The target is the N-terminal domain-containing protein of the lysozyme inhibitor LprI-like family. Its site is a largely helical surface, rich in methionine and other nonpolar residues and bordered by loops.

Target sequence: MKATILSGLMVLAMPALAFSKDKCADAMDQATMNECANVAFKKSDSQLNELYKKIETRLSDNTDTKKLLAQAQRAWIKFRDAECDFQRSASAGGSVMPMIISMCMDGMTQSRIKDLQNYLNCKEGDMSCPVPSAN

Starting minibinder, 77 residues: NNEKLLQEIVQAMAKLAKEQGGIGKQKKPPEDQLKIIKKYYEKAKKNNLVQLFLYIVQFFFLGISKEELEKKLKKVQ

Structure prediction before any mutation:
């Protein structure tokens, strides 16, 4: 890695993605695993936000339903954060705790991703699904 | 307050994932690893850590739901 030659501009493009992939596959030390769990949560959070935007787009002609979606998502985020704080309280802390929090956040976000994916895959005519099928 | 147990679970799951080519390389643990995972599942149950345990396993073996994982662990002999 030649970060010293690449100046600050090149740091954004190269080292984190390649380093994270290789480093995380074989991680065994706590500091590396903490970072890998944080990266995993950031990835699932980004994926969730992309799915949320797709649902918003499908609801563009239904402002009331779109407002309810936003309320549900904000409430879910608050619940995720509170639940992971509750779950982590089972331990006094220590060097593993950031990893545990990130794993909890990622796990809950993965479950919500599946929920939003299901909304995007509702079959036409499903009376129980608030999201219209794709055109 | 089970920091040491959580560290043991994390290290055990990291070792198992490494045996399968690294973190997230296998979506589900193979059958021979389920006995080891069940051992830690039972310890987690005794210490009220089941939800954190399931999140830890999901991290190392991406793509398995908590429900599916628990069903598999209950079937282990």
């Amino acid at each position: 890695m030649k970060a010293t030659i690449l100046s600050g501009l090149m740091v954004l493009a190269m080292p984190a993605l390649a380093f994270s992939k290789d480093k995380c596959a074989d991680a065994m030390d706590q500091a590396t695993m903490n970072e890998c769990a944080n990266v995993a949560f950031k990835k699932s959070d980004s994926q969730l936000n992309e799915l949320y935007k797709k649902i918003e787009t499908r609801l563009s002609d239904n402002t009331d339903t779109k407002k309810l979606l936003a309320q549900a998502q904000r409430a879910w985020i608050k619940f995720r954060d509170a639940e992971c704080d509750f779950q982590r309280s089972a331990s006094a802390g220590g060097s593993v705790m950031p990893m545990i929090i990130s794993m909890c956040m990622d796990g809950m976000t993965q479950s919500r991703i599946k929920d939003l994916q299901n909304y995007l895959n509702c079959k036409e005519g499903d009376m129980s699904c608030p999201v219209p099928s794709a055109n | 307050n089970n920091e040491k147990l959580l560290q043991e679970i994390v290290q055990a799951m990291a070792k198992l994932a490494k045996e399968q080519g690294g973190i997230g390389k296998q979506k589900k643990p193979p059958e021979d690893q389920l006995k080891i995972i069940k051992k830690y599942y039972e310890k987690a149950k005794k210490n009220n850590l089941v939800q954190l345990f399931l999140y830890i396993v999901q991290f190392f073996f991406l793509g398995i739901s908590k429900e599916e994982l628990e069903k598999k662990l209950k079937k282990v002999q």

On the target, Met33, Cys36, Ala37 and Ala40 form a hydrophobic patch with Val96, Met99, Ile100 and Met103. The site also includes Met28, Gln87 and the loop from Ser91 to Ser95. The binder meets it with helices 1 and 3 and the loop carrying Ile23.

All structures and effects on binding described here are computed, and none has been measured. Each variant is made from the baseline, the best design so far, and its mutations are carried forward only if it comes out ahead.

## Variant 1: Q51D

Gln51, in binder helix 3, rests against the target's Gln87. With Q51D the design is predicted to bind more tightly, and it becomes the baseline. Asp51 forms a hydrogen bond with Gln87, and this pairing of carboxylate and amide probably outweighs a lost contact between binder Phe60 and target Met103.

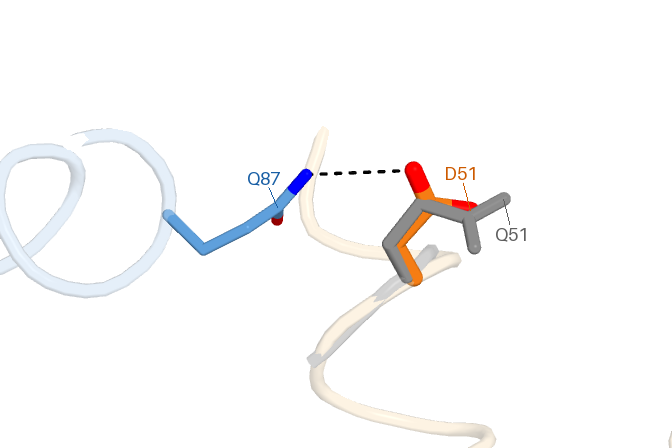
Q51D beside target Gln87, with the old side chain in gray, the new one in orange and the target in blue. The close-ups each come from a single predicted structure, whose polar contacts are dashed; the description keeps to bonds found in a majority of the models.

## Variant 2: L54E+K72L

Neither Leu54 in helix 3 nor Lys72 in helix 4 touches the target consistently. L54E+K72L comes out ahead in the prediction, and both mutations are kept. The new residues also lie off the interface, while target Met28 gains a contact with binder Lys18 and loses its backbone hydrogen bond with binder Gln11. These changes do not clearly explain the gain, and neither mutation can be credited alone.

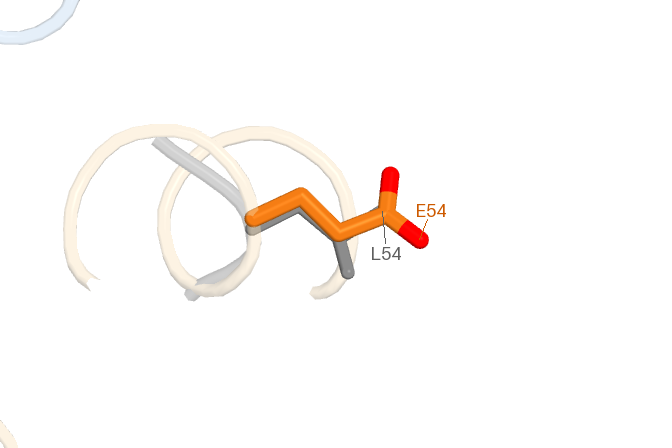
L54E, with no target residue close enough to draw.

## Variant 3: E3Q+F59I

Binder Glu3 lies against target Gly93, while Phe59 reaches the target's Cys36, Ala37, Ala40, Met99 and Met103. E3Q+F59I falls far behind in the prediction. The binder cannot be placed reliably, so its new contacts are unknown. Losing a ring that spans two target helices is a plausible cause, although E3Q may contribute.

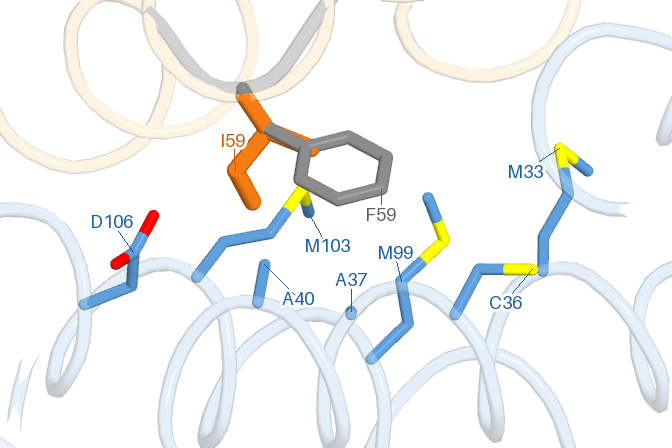
F59I laid onto the baseline pose, with target Met33, Cys36, Ala37, Ala40, Met99 and Met103.

## Variant 4: A14I

Ala14, in helix 1, sits against the target's Met28. A14I is predicted to destabilize the complex severely. Ile14 meets target Ala25 and Met33 instead, and the binder loses the contacts of Val10 with Met33 and Lys18 with Met28, along with the backbone hydrogen bond from Ile23 to Ala25. The branched side chain seems too large for so close an approach.

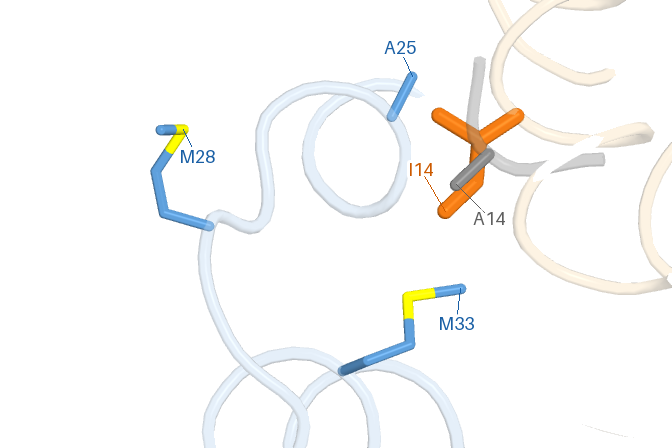
A14I with target Ala25, Met28 and Met33.

## Variant 5: N2T+D51Y+F59R

Binder Asn2 hydrogen-bonds to the backbone of target Ala90, Asp51 bonds to target Gln87 near the like charge of Glu83, and Phe59 covers the hydrophobic patch. N2T+D51Y+F59R is predicted to bind far more weakly. Thr2 only grazes Ala90, Tyr51 keeps a bond to Gln87, and Arg59 reaches only target Met103. A charge on the nonpolar patch is the likeliest cost, though it is not isolated here.

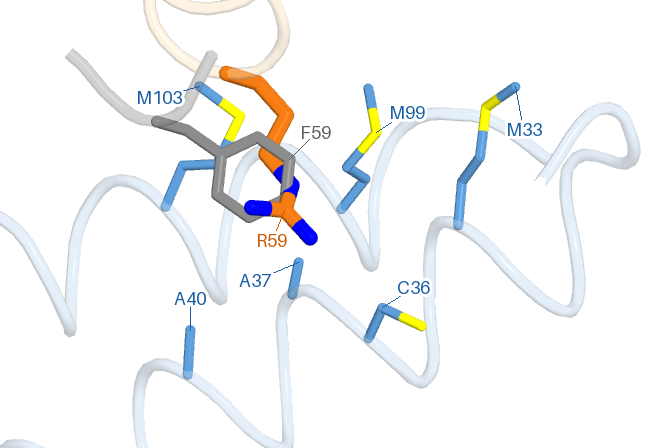
F59R with target Met33, Cys36, Ala37, Ala40, Met99 and Met103.

## Variant 6: K71E+K75E

K71E+K75E reverses two charges on helix 4, where neither lysine has a lasting contact with the target. The prediction is essentially unchanged, and the baseline stays. The glutamates likewise find no partner, which may be why the reversal is tolerated.

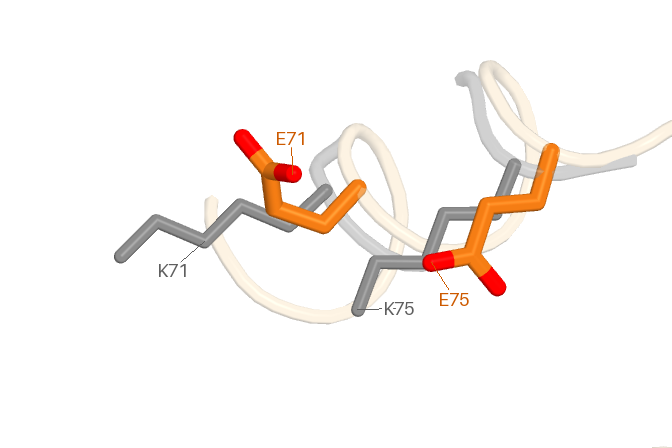
K71E and K75E, with no target residue within drawing range.

## Variant 7: L6I+Y55L+F60H

Binder Leu6 touches target Ile100, Tyr55 lies across target Met103, Cys104, Gly107 and Met108, and Phe60 meets target Met33 and Met99. L6I+Y55L+F60H comes out behind in the prediction. The binder shifts, so that Ile6 meets target Val96, Leu55 retains only Met103 and Cys104, and His60 just brushes Met103. Reduced nonpolar coverage probably outweighs new hydrogen bonds from binder Glu3 to target Ser95.

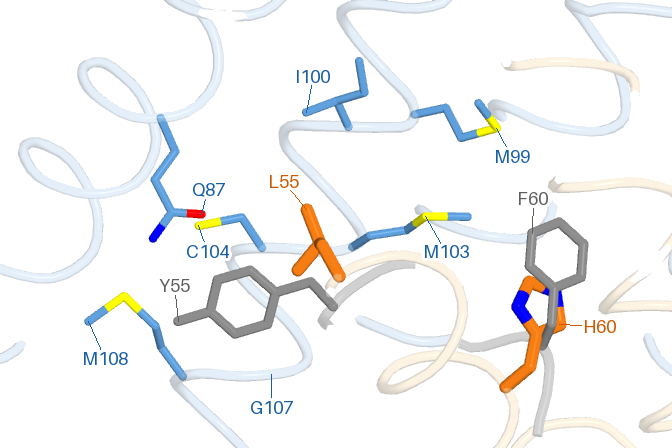
Y55L and F60H with target Gln87, Met99, Ile100, Met103, Cys104, Gly107 and Met108.

## Variant 8: N2Y+A14F+I56M

In the baseline, Asn2 bonds to target Ala90, Ala14 abuts target Met28, and Ile56 contacts target Ile100 and Met103. Much weaker binding is predicted for N2Y+A14F+I56M. Tyr2 still engages Ala90, but Phe14 moves to target Ala27 and Met33, and Met56 loses Ile100. Binder Lys18 again leaves Met28, as with A14I, suggesting that crowding at position 14 is part of the cause.

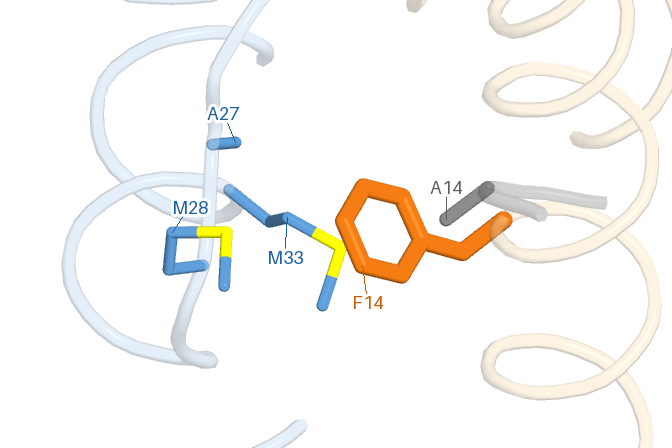
A14F with target Ala27, Met28 and Met33.

## Variant 9: Q26A

Gln26 lies in a binder loop and has no regular partner on the target. Q26A comes out level with the baseline in the prediction and is not adopted. Ala26 makes no steady contact either, so the amide appears dispensable.

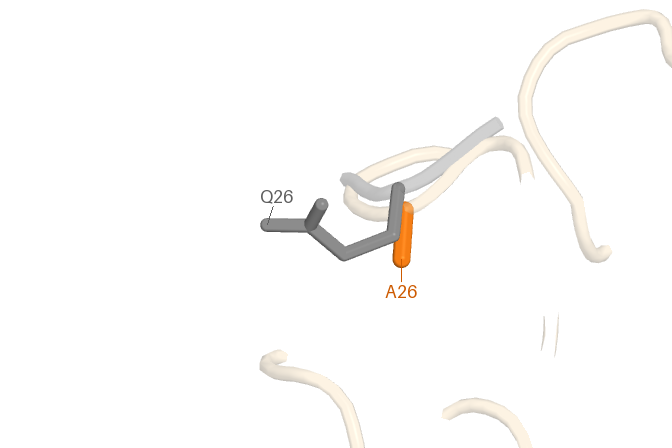
Q26A, with no target residue near enough to show.

## Variant 10: I56Y

I56Y replaces the helix 3 isoleucine that touches target Ile100 and Met103. The mutation is predicted to destabilize the complex. Tyr56 keeps only Met103, while binder Glu3 gains hydrogen bonds to target Ser91 and Ala92, and binder Asn2 loses its bond to target Ala90. The ring probably fits against Ile100 less well than the branched aliphatic chain.

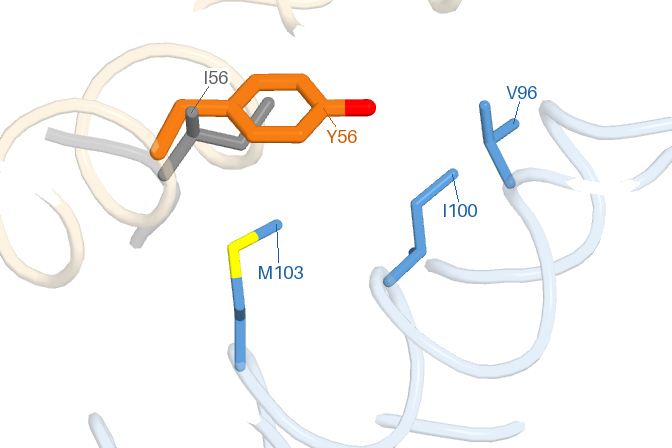
I56Y with target Val96, Ile100 and Met103.

## Variant 11: Q26A+K71E+K75E

Q26A+K71E+K75E combines variants 6 and 9, at three positions without persistent target contacts. Together the mutations are predicted to stabilize the complex, and all three enter the baseline. The new residues remain off the interface. Binder Gln11 regains its bond to the backbone of target Met28, and binder Ile23 gains target Cys36 but loses its bond to Ala25. A salt bridge from binder Lys25 to target Asp22 also disappears. Small indirect effects may add up, but the contacts give no clear explanation.

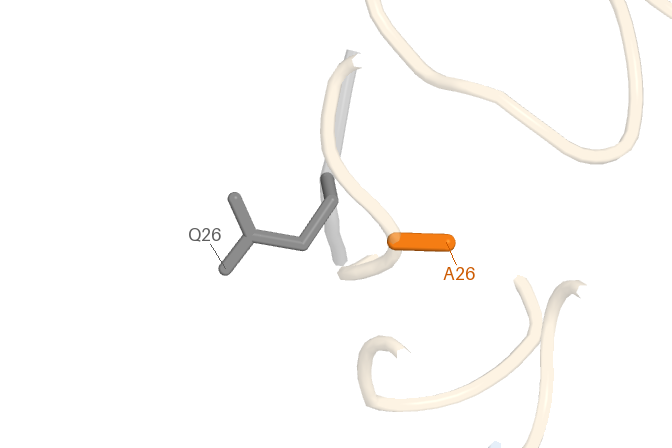
Q26A in the combined variant, with no target residue close enough to draw.

## Variant 12: Q7K

Gln7, in helix 1, leans on the target's Val96. Q7K leaves predicted binding about the same and is not retained. Lys7 preserves that contact and adds a hydrogen bond to target Ser95, while binder Ile23 loses target Cys36. The changes may cancel, or the new bond may be worth little in competition with water.

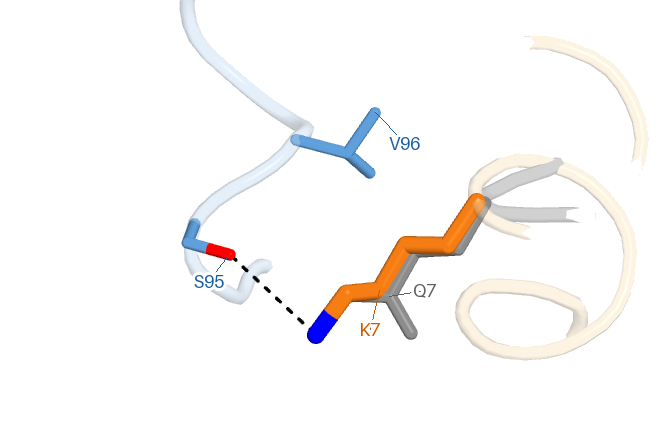
Q7K with target Ser95 and Val96.

## Variant 13: E3N+Y55N+I56V

Binder Glu3 lies against target Gly93 and Gly94, while Tyr55 and Ile56 cover the target helix between Ile100 and Met108. The prediction puts E3N+Y55N+I56V far behind. Asn3 hydrogen-bonds to the Gly93 backbone and Asn55 to target Gln87, which loses its bond with binder Asp51. Asn55 and Val56 retain only Met103 of their former target partners, and the new polar contacts apparently cannot replace that packing.

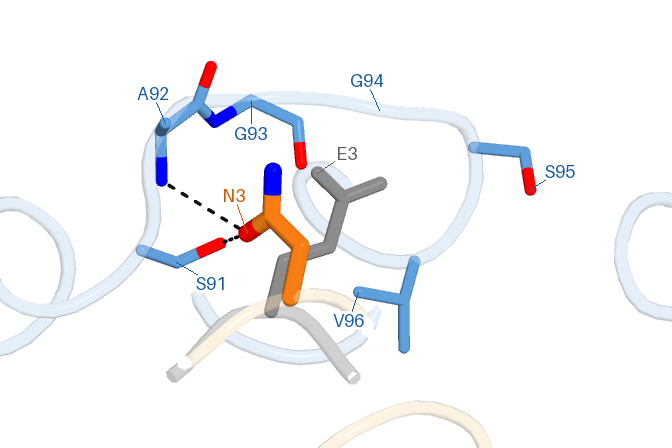
E3N with target residues Ser91 through Val96.

## Variant 14: K18W

Lys18, in helix 1, lies alongside the target's Met28. With K18W the design is predicted to bind more weakly. Trp18 still touches Met28 but gains no further partner, and binder Ile23 loses target Cys36. Variant 12 tolerates that same loss, so the contacts leave this result unexplained.

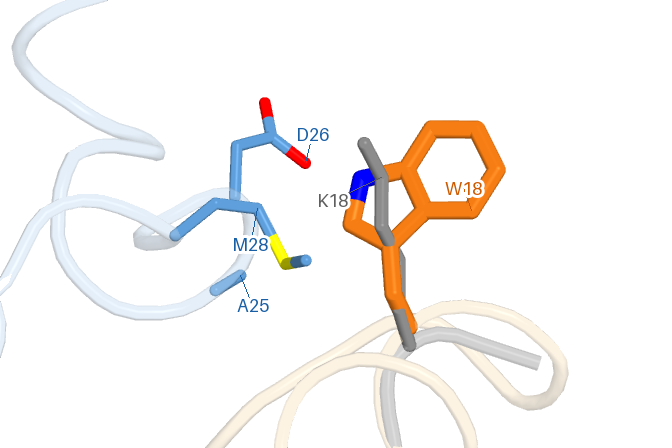
K18W with target Ala25, Asp26 and Met28.

## Variant 15: L6H+F59I

L6H+F59I changes the leucine on target Ile100 and the phenylalanine on the hydrophobic patch. It comes out far behind in the prediction. No dependable arrangement of the complex emerges, as in variant 3. The shared F59I is therefore suspect, although a polar histidine beside Ile100 could also be costly.

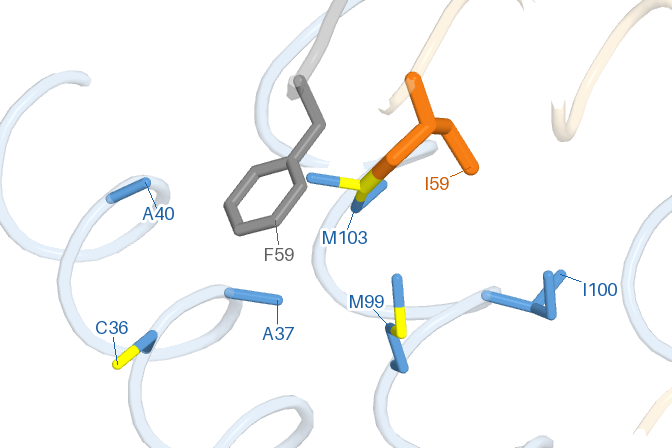
F59I with target Cys36, Ala37, Ala40, Met99, Ile100 and Met103.

## Variant 16: N48P+F59R

Asn48 is a binder loop residue off the interface, whereas Phe59 bridges two target helices. A large destabilization is predicted for N48P+F59R. Pro48 makes no regular contact, Arg59 again holds only target Met103, and binder Leu6 and Ile23 lose packing. The resemblance to variant 5 suggests that arginine suits this patch poorly, though proline may also alter the loop.

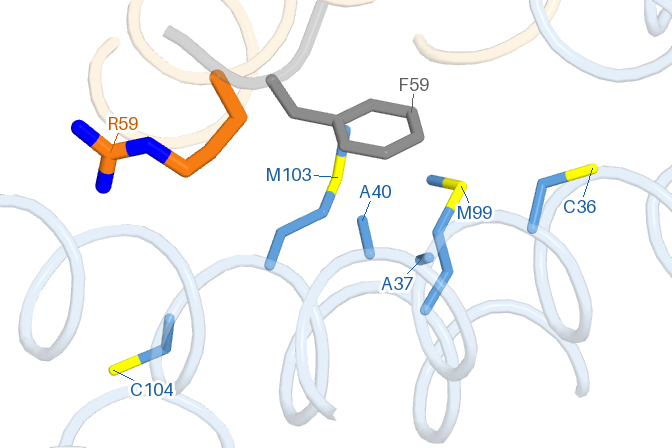
F59R with target Cys36, Ala37, Ala40, Met99, Met103 and Cys104.

## Variant 17: A14K+I23L

Binder Ala14 touches target Met28, and Ile23 nestles against target Cys24, Met33 and Cys36. A14K+I23L is predicted to bind much more weakly. Lys14 bonds to the backbone of target Ala27, Leu23 only skims target Cys24 and Ala25, and binder Val10, Gln11 and Lys18 all lose contacts. Bulk at position 14 is again a likely factor, perhaps compounded by leucine's different shape.

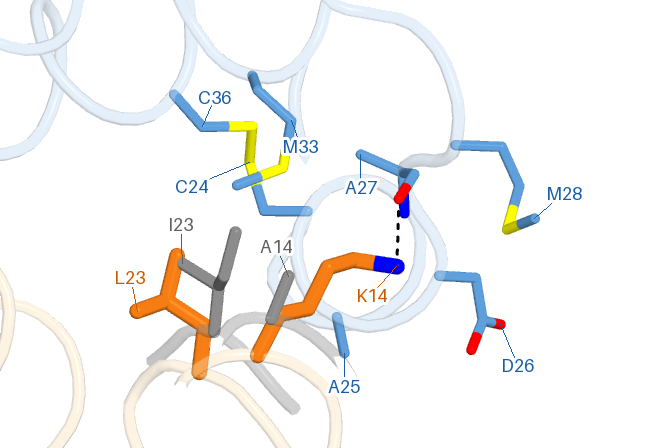
I23L and A14K with target Cys24 through Met28, Met33 and Cys36.

## Variant 18: Y55K

Y55K removes the ring that spans target Met103, Cys104, Gly107 and Met108. This single mutation leaves the design far behind in the prediction. Lys55 hardly reaches target Gln87 and Met103, and the binder's Asp51, Leu52 and Ile56 each lose a contact. The flat ring probably both covers the surface at Gly107 and helps seat helix 3.

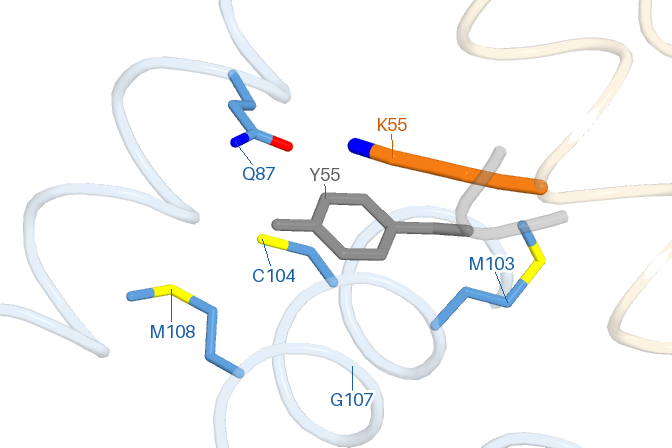
Y55K with target Gln87, Met103, Cys104, Gly107 and Met108.

## The final design and what the predictions favor

The best design is variant 11, which carries Q26A+Q51D+L54E+K71E+K72L+K75E and is predicted to bind far more tightly than the starting design.

Final sequence: NNEKLLQEIVQAMAKLAKEQGGIGKAKKPPEDQLKIIKKYYEKAKKNNLVDLFEYIVQFFFLGISKEELEELLKEVQ

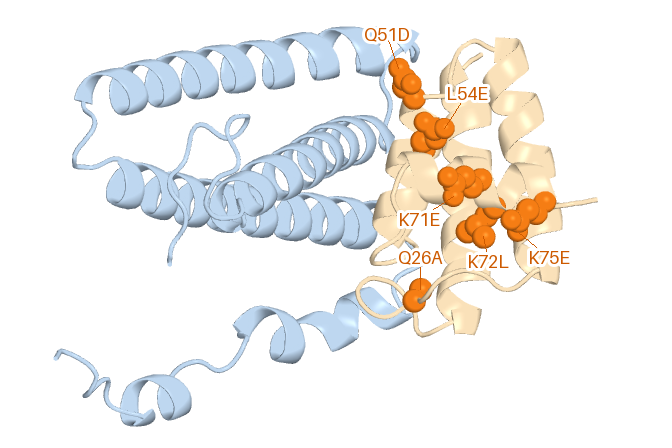
The final complex, with the target in pale blue, the binder in pale orange and side chains that differ from the start as orange spheres.

The predictions favor a nonpolar face on binder helix 3, with aromatic Tyr55 over target Met103 to Met108, Phe59 between the target helices, and Ile56 reaching target Ile100. Binder Leu52 and Phe60 extend this face. Single mutations support the choices at positions 55 and 56, whereas the case for Phe59 rests on consistent losses in combined variants.

Binder Leu6, Val10 and Ile23 supply further aliphatic packing. Beside target Met28, the predictions favor a small alanine at position 14 and lysine over tryptophan at 18. At the polar edge, Asp51 is preferred to glutamine as a partner for target Gln87, and position 7 accepts glutamine or lysine. The other gains come from combinations outside the interface, for uncertain reasons. The changes to avoid, on these predictions, are added bulk at positions 14 and 56, charge at 55 and 59, and trading broad nonpolar contact for a few hydrogen bonds.